# Shaping a nanobody against Paramecium acylphosphatase

The surface this nanobody covers on Paramecium acylphosphatase is mainly a helix and a neighboring beta strand, where charged, polar and hydrophobic side chains lie close together. Nothing here is measured: every structure and every outcome is computed.

Target sequence: MIKKYFSFDFQVIGKVQGVFFRKFTKEQGTNLGLVGWVENQKDGSVKGVAQGDQKKCEEMIHWLSNVGSPKSKIEKMIKTNEREIDKLQYKDFSVRDDKKQK

Starting nanobody (VHH): QVQLVESGGGLVQAGGTLKLSCAASGSSFSINSMAWYRQAPGKQRELVASITSSGYTLYADSVKGRFTISKDNAENTLYLRMNSLKPEDTAVYYCKAALSSSSVYLPYWGQGTQVTVSS

Modelled complex:
Amino acid sequence: MIKKYFSFDFQVIGKVQGVFFRKFTKEQGTNLGLVGWVENQKDGSVKGVAQGDQKKCEEMIHWLSNVGSPKSKIEKMIKTNEREIDKLQYKDFSVRDDKKQK
Amino acid sequence: QVQLVESGGGLVQAGGTLKLSCAASGSSFSINSMAWYRQAPGKQRELVASITSSGYTLYADSVKGRFTISKDNAENTLYLRMNSLKPEDTAVYYCKAALSSSSVYLPYWGQGTQVTVSS
């Protein structure tokens, strides 16, 4: 049996920084059994990757586009790079810190 | 363009039941999820319940077991059945949809319907 996973990239635009959005995204992704990462962007948006079971990815897309963290205000969510993959490319769902950029 | 119109609000005594409706109309679009939010006087707007096109639901802890979200895909209508209503459920209830066109998801809001629960 060949297991198929899904991967998508996301960018959430709106009032999504300073409202614990990354923390809640990590919690949501982890609870759904997804792997990937989430990172604040200089333009004020939040960007990342989510990978895992197709139905769980659909639940994550719903959360990223229509729910978000309690104090967030989502104005737009852009989904890109949606594809089937054979193997997960990350071990967990993590928050990426701006300190990693030099 | 998309329009969301709520109905079914009103005055009800504590312990009572209401059913809210939200009709979605407009241009051809893919509805990926719809939700009910509420805003009580002096409070921030909060999520009440949400549902995806595949039927996956989320509920706020304060309404679990009392409220039921559902949708009629043929009629593009979202429902919220509210049982065992409490005075703290008093709020303006808003319908929200996250609609996709290509790969972009945009939120659309209705005008709201008032729910008032008297003790």
């Amino acid at each position: 049996m060949i297991k198929k996973y899904f991967s998508f990239d996301f960018q959430v635009i709106g009032k999504v920084q300073g409202v614990f959005f990354r923390k809640f995204t990590k919690e949501q992704g982890t609870n759904l059994g997804l792997v990937g990462w989430v990172e604040n962007q200089k333009d004020g948006s939040v960007k990342g990757v989510a990978q895992g079971d197709q139905k769980k990815c659909e639940e994550m897309i719903h959360w990223l586009s229509n729910v978000g963290s309690p104090k967030s205000k989502i104005e737009k969510m852009i989904k890109t790079n949606e594809r089937e993959i054979d193997k997960l490319q990350y071990k967990d769902f993590s928050v990426r810190d701006d300190k990693k950029q030099k | 363009q998309v329009q969301l119109v709520e109905s079914g609000g009103g005055l009800v005594q504590a312990g009572g039941t209401l059913k809210l409706s939200c009709a979605a109309s407009g241009s051809s679009f893919s509805i990926n999820s719809m939700a009910w939010y509420r805003q009580a006087p002096g409070k921030q707007r909060e999520l009440v319940a949400s549902i995806t096109s595949s039927g996956y639901t989320l509920y706020a802890d304060s309404v679990k077991g009392r409220f039921t979200i559902s949708k009629d895909n043929a009629e593009n209508t979202l429902y919220l059945r509210m049982n065992s209503l409490k005075p703290e459920d008093t709020a303006v209830y808003y319908c929200k949809a996250a609609l996709s066109s290509s790969s972009v998801y945009l939120p659309y809001w209705g005008q709201g319907t008032q729910v008032t629960v008297s003790s």

Numbering is sequential along each chain, with no antibody scheme. At the start, the binder's CDR1 and CDR2 loops meet the target helix at E59, H62 and N66. Its CDR3 touches the same helix and runs along the target strand from E75 to K79. Each step mutates the incumbent, the best design so far.

## Step 1: P to R at position 107

If this mutation were the only difference from the incumbent, would predicted binding remain the same?

Prediction: No, it would decrease.

In CDR3, P107 rests against target E75. With arginine, the binder cannot be placed reliably, so there is no evidence of a salt bridge to that glutamate. Proline's rigidity may matter more than an opposite charge, and P107 stays.

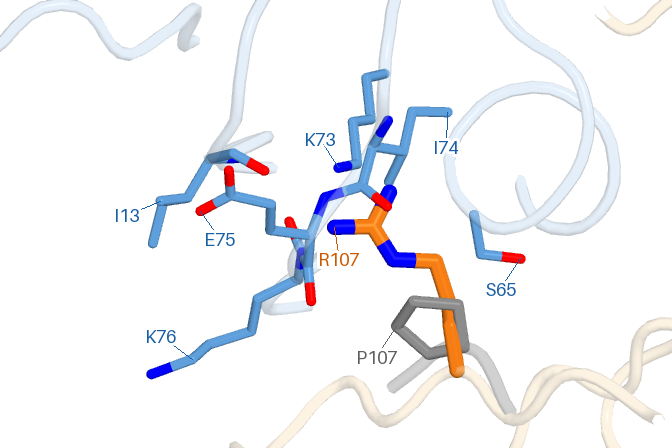
P to R at position 107, overlaid on the earlier pose, with the old side chain gray, the new one orange and target residues, including I74, E75 and K76, blue. Each close-up shows one of several predicted models, with close polar atoms joined by dashes; the discussion ignores those that don't recur across predictions.

## Step 2: Y to P at position 56

Would this proline be a step backward for the binder?

Prediction: No, more like standing still.

Tyrosine and proline both lean on target E59 from CDR2, which suggests that this contact needs no aromatic ring. The incumbent keeps Y56.

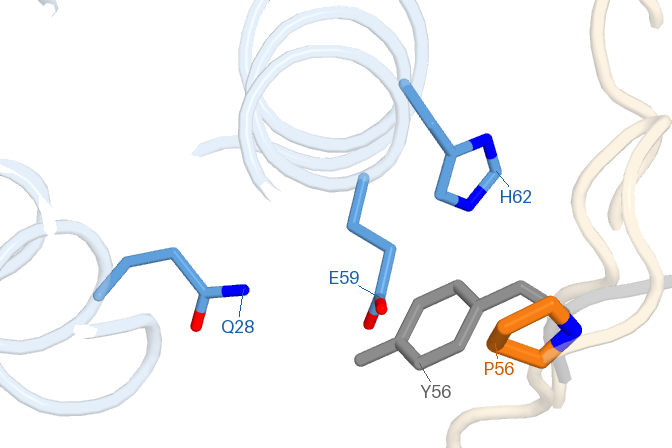
Y to P at position 56, with target Q28, E59 and H62.

## Step 3: Y to F at position 56 and S to D at position 103

Would this variant be expected to bind more weakly than the incumbent, or more strongly?

Prediction: Probably neither; the two are roughly equal.

Binder F56 preserves the contact with target E59. In CDR3, D103 keeps the backbone-to-backbone hydrogen bond with target K79 and trades serine's side-chain bond for packing and a salt bridge to that lysine. It also sits near target E82, whose like charge may cancel the benefit. Neither mutation is kept.

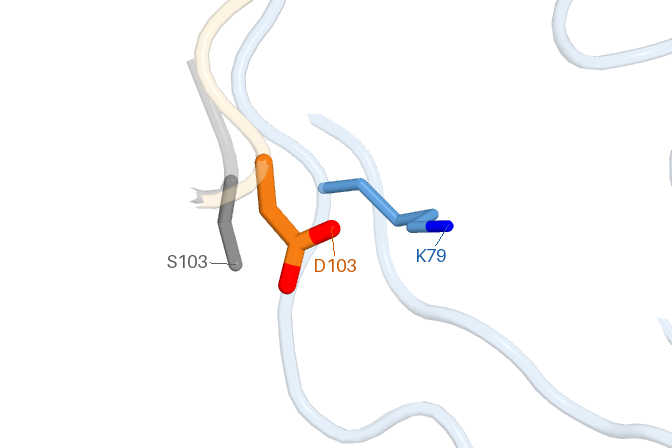
S to D at position 103, with target K79.

## Step 4: L to I at position 58

Suppose isoleucine takes this place. Would that be an upgrade?

Prediction: Yes, an upgrade in modelled binding.

Binder L58, in CDR2, only grazes target H62. Isoleucine, which branches closer to the backbone, brushes target Q28, H62, W63 and V67. Its shape may suit this patch better, though such faint contacts are a thin explanation. I58 is carried forward.

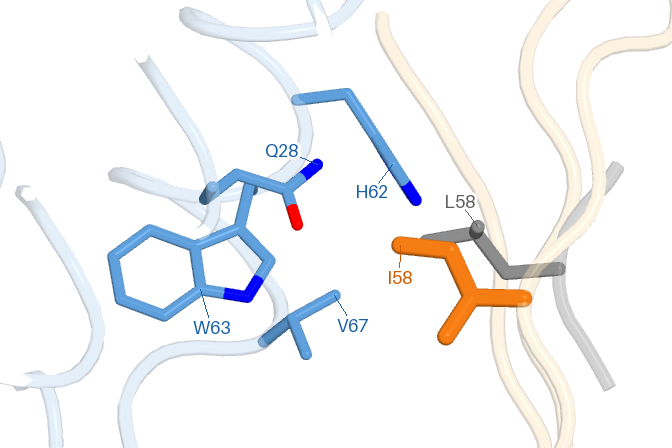
L to I at position 58, with target Q28, H62, W63 and V67.

## Step 5: T to S at position 52

True or false: this variant is predicted to bind less tightly than the incumbent?

Prediction: False; it is expected to bind more tightly.

Both residues sit against target H62. Elsewhere, binder S103 recovers a hydrogen bond to the backbone of target K79 that the starting design also has. Removing a methyl group from CDR2 may let the binder settle more comfortably. S52 joins the incumbent.

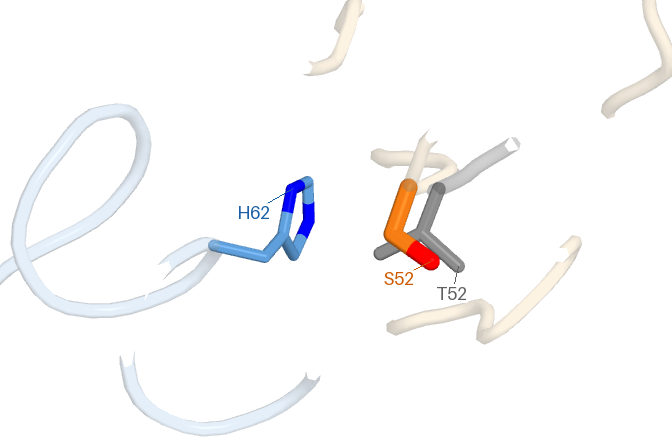
T to S at position 52, with target H62.

## Step 6: S to R at position 50

With this arginine as the only difference, would predicted binding remain the same?

Prediction: No, it would fall sharply.

S50 in CDR2 hydrogen-bonds to target H62. The arginine variant has no dependable placement, plausibly because a long, charged side chain is hard to accommodate where serine already reaches the helix. S50 stays.

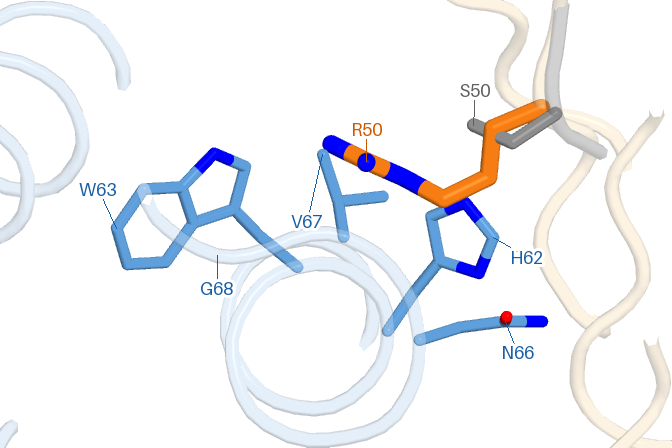
S to R at position 50, overlaid on the earlier pose, with target H62, W63, N66 and V67.

## Step 7: V to W at position 104

Would tryptophan here set the binder back?

Prediction: Yes, computed binding worsens greatly.

V104 in CDR3 lies against target K76, and so does tryptophan, so the contacts do not explain the loss. One possibility is that valine, which favors extended backbones, better supports this stretch beside the target strand. V104 remains.

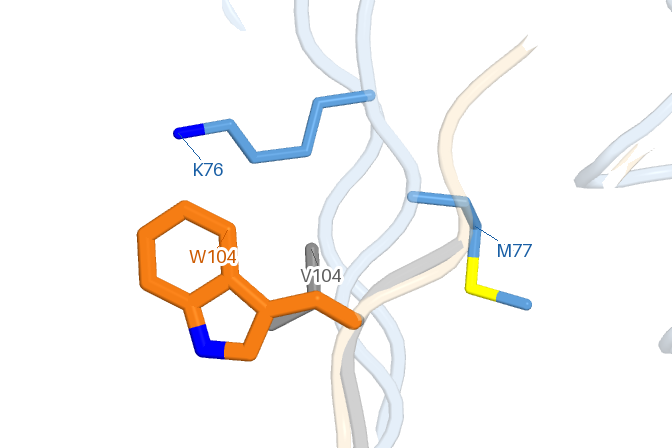
V to W at position 104, with target K76 and M77.

## Step 8: S to N at position 54

Should we expect weaker binding than the incumbent's, or stronger?

Prediction: Probably neither; they come out about level.

S54 in CDR2 has no lasting contact with the target. Asparagine reaches target E58 with a hydrogen bond, but binder N32 loses its bond to target S65. The gain and loss may offset each other, and S54 stays.

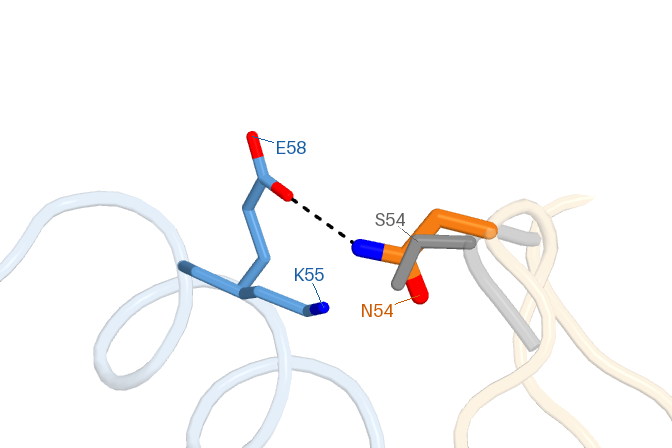
S to N at position 54, with target K55 and E58.

## Step 9: F to Y at position 29, N to Y at position 32 and S to G at position 103

Suppose all three go in together. Is that an upgrade?

Prediction: Yes, predicted binding improves.

In CDR1, Y32 gives up asparagine's hydrogen bond to target S65, bonds instead to the backbone of target E58, and lies against I61 and H62 on the same helix. Tyrosine suits such a spot by offering both a broad ring and a polar tip.

Binder position 29 makes no steady contact before or after. Binder G103 loses serine's side-chain bond but retains the backbone pairing with target K79. Y32 has the most visible new contacts, but no variant isolates its effect. All three mutations are carried forward.

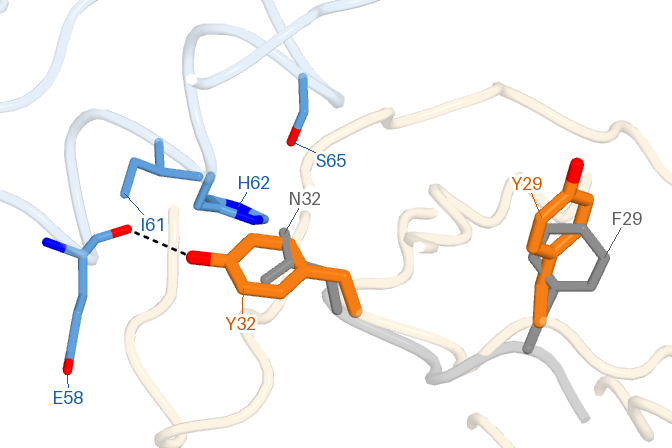
N to Y at position 32 and F to Y at position 29, with target E58, I61, H62 and S65.

## Step 10: S to R at position 50, Y to V at position 56 and A to V at position 98

True or false: this combination is predicted to bind less tightly than the incumbent?

Prediction: True, its modelled grip is looser.

Here binder R50 does find a place, hydrogen-bonding to target H62 and pressing against it. However, binder V56 loses tyrosine's contacts with target E59 and H62, and V98 in CDR3 touches target N66 but no longer S65.

The losses extend to CDR1: Y32 lets go of target E58 and I61, and S33 loses its hydrogen bond to target H62. Added bulk at binder positions 50 and 98 may displace the loops from the helix, though the three effects cannot be separated. None is kept.

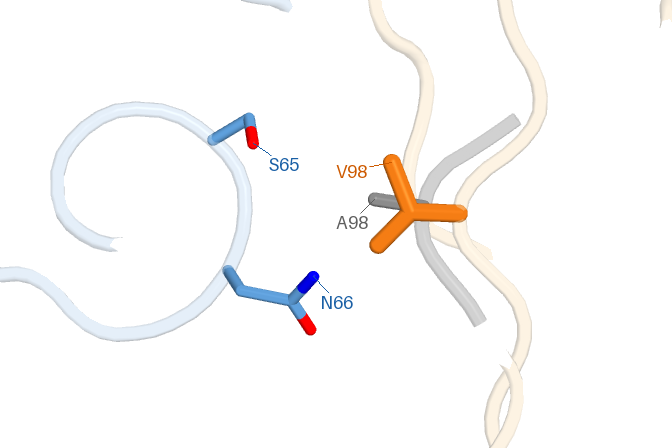
A to V at position 98, with target S65 and N66.

## Step 11: Y to L at position 32, S to H at position 50 and G to S at position 103

If only these mutations distinguished the variant from the incumbent, would predicted binding hold steady?

Prediction: No, it would drop steeply.

The incumbent's Y32 and S50 both engage target H62, while its G103 pairs with target K79. The variant yields no trustworthy pose to compare. Since serine at binder position 103 works in earlier designs, suspicion falls on the two mutations facing the helix. The incumbent stands.

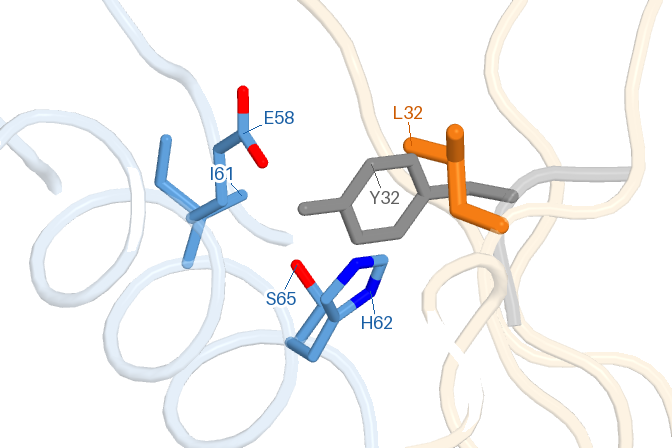
Y to L at position 32, with target E58, I61, H62 and S65.

## Step 12: S to R at position 30 and S to V at position 100

Would this pair be a step backward?

Prediction: No, a step forward in expected binding.

Neither position 30 in CDR1 nor position 100 in CDR3 touches the target consistently, before or after. The contacts therefore leave the gain unexplained, although an effect on loop shape or overall charge is conceivable. Both mutations enter the incumbent.

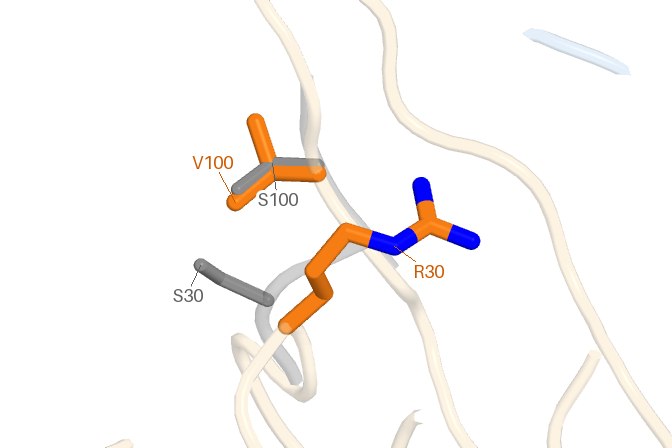
S to R at position 30 and S to V at position 100, with no target residue near enough to draw.

## Step 13: S to Q at position 33

Would the glutamine variant be expected to bind more weakly, or more strongly?

Prediction: Much more weakly, most likely.

S33 in CDR1 nestles against target H62, hydrogen-bonds to both H62 and N66, and adds a bond from its own backbone to N66. With glutamine, no convincing complex emerges. Glutamine can also form hydrogen bonds, but it is probably too long for this close network. S33 stays.

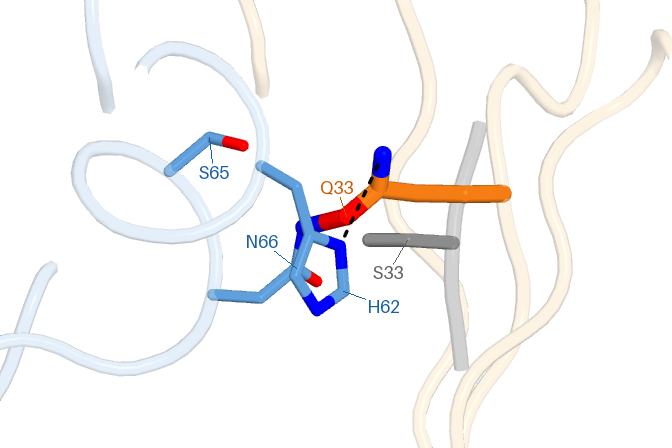
S to Q at position 33, with target H62, S65 and N66.

## Step 14: S to Y at position 54

Suppose tyrosine is swapped in. Would that improve predicted binding?

Prediction: No, more of a wash.

Unlike serine, binder Y54 reaches target E58, and binder I58 now settles against target H62. Meanwhile, binder S33 loses its hydrogen bond to that histidine. As with asparagine, a new contact here comes with a loss in CDR1, which may explain the draw. S54 is retained.

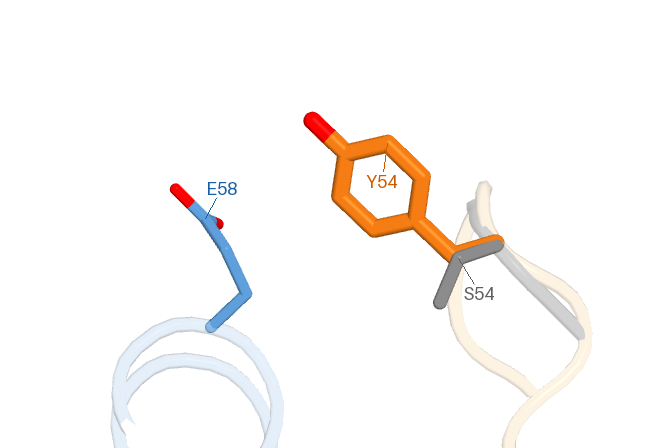
S to Y at position 54, with target E58.

## Step 15: P to G at position 107

True or false: the glycine variant is predicted to bind less tightly than the incumbent?

Prediction: True, computed binding weakens.

Glycine replaces proline's packing against target E75 with a backbone-to-backbone hydrogen bond, and binder K96 gains a bond to the backbone of target I74. Yet binder S33 loses both contacts with target H62 and its backbone bond to target N66, while framework R45 approaches the like-charged target K73. A more flexible CDR3 may gain on the strand at the expense of the helix. P107 stays.

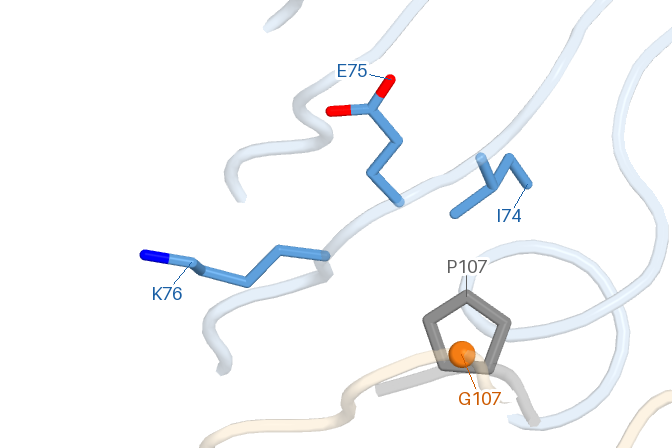
P to G at position 107, with target I74, E75 and K76.

## Step 16: S to R at position 53, T to I at position 57 and P to G at position 107

With just these differences from the incumbent, would predicted binding be unchanged?

Prediction: No, it would decrease.

CDR2 positions 53 and 57 have no stable target contact in either form. Binder G107 again pairs with target E75, and binder K96 with target I74. The binder's I58 and W109 also gain packing against target H62 and K73, respectively, but its S33 again loses the hydrogen bond to H62. The resemblance to glycine alone suggests that the missing proline is the main cost. None is carried forward.

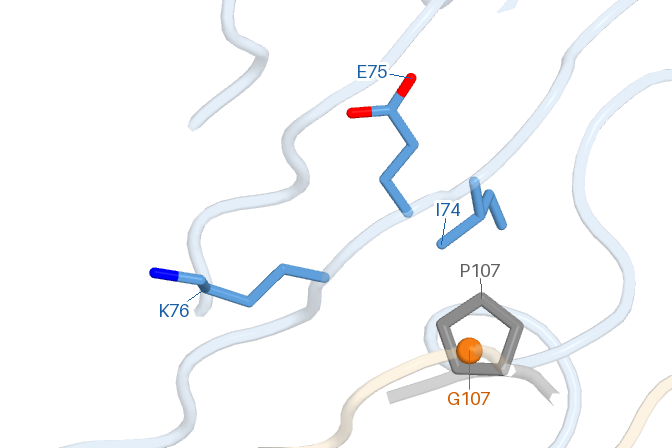
P to G at position 107 in the triple variant, with target I74, E75 and K76.

## Step 17: Y to Q at position 105

Would this glutamine be a step backward?

Prediction: Yes, modelled binding becomes far worse.

Y105 in CDR3 spans both parts of the site, touching target I61 and S65 on the helix and M77 and K79 on the strand. It also pairs backbones with M77 and hydrogen-bonds to K79. The glutamine variant cannot be positioned with confidence, probably because a slim amide cannot replace the ring's packing surface. Y105 stays.

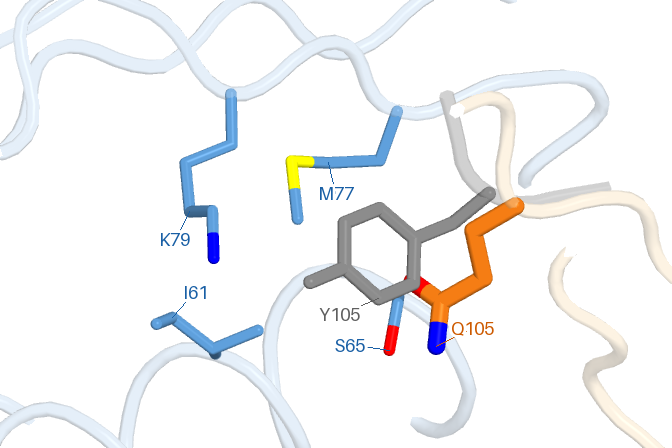
Y to Q at position 105, overlaid on the earlier pose, with target I61, S65, M77 and K79.

## The resulting design

The best design is the incumbent from step 12, which is predicted to bind far better than the start. Its new residues are Y29, R30, Y32, S52, I58, V100 and G103.

Final sequence: QVQLVESGGGLVQAGGTLKLSCAASGSSYRIYSMAWYRQAPGKQRELVASISSSGYTIYADSVKGRFTISKDNAENTLYLRMNSLKPEDTAVYYCKAALVSSGVYLPYWGQGTQVTVSS

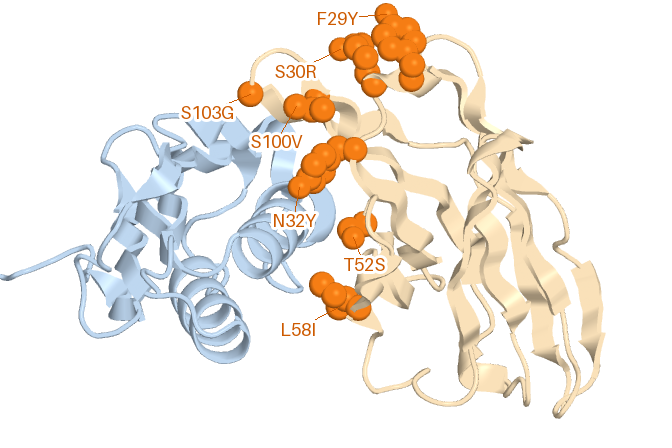
The whole final complex, with the target pale blue, the binder pale orange and the side chains that differ from the start as orange spheres.

## What does this target want from a binder?

Around target H62 and N66, the predictions favor small side chains: hydrogen-bonding serines at binder positions 33 and 50, and a closely packed serine at 52. Isoleucine is preferred to leucine at nearby binder position 58. The binder's Y32 and A98 also fit the helix, though the evidence for each comes from combined mutations, as does that for Y29, R30 and V100 outside the interface.

Along the target strand, the predictions favor a CDR3 that pairs backbones with target M77 and K79 and presents a compact valine at 104, a tyrosine bridging strand and helix at 105, and a rigid proline at 107. Binder positions 54, 56 and 103 appear more tolerant.

The predictions argue against bulk at binder positions 33, 50 and 104, against removing the ring at 105 or the proline at 107, and against counting a new contact as progress when it costs the hydrogen bonds that hold CDR1 to the target helix.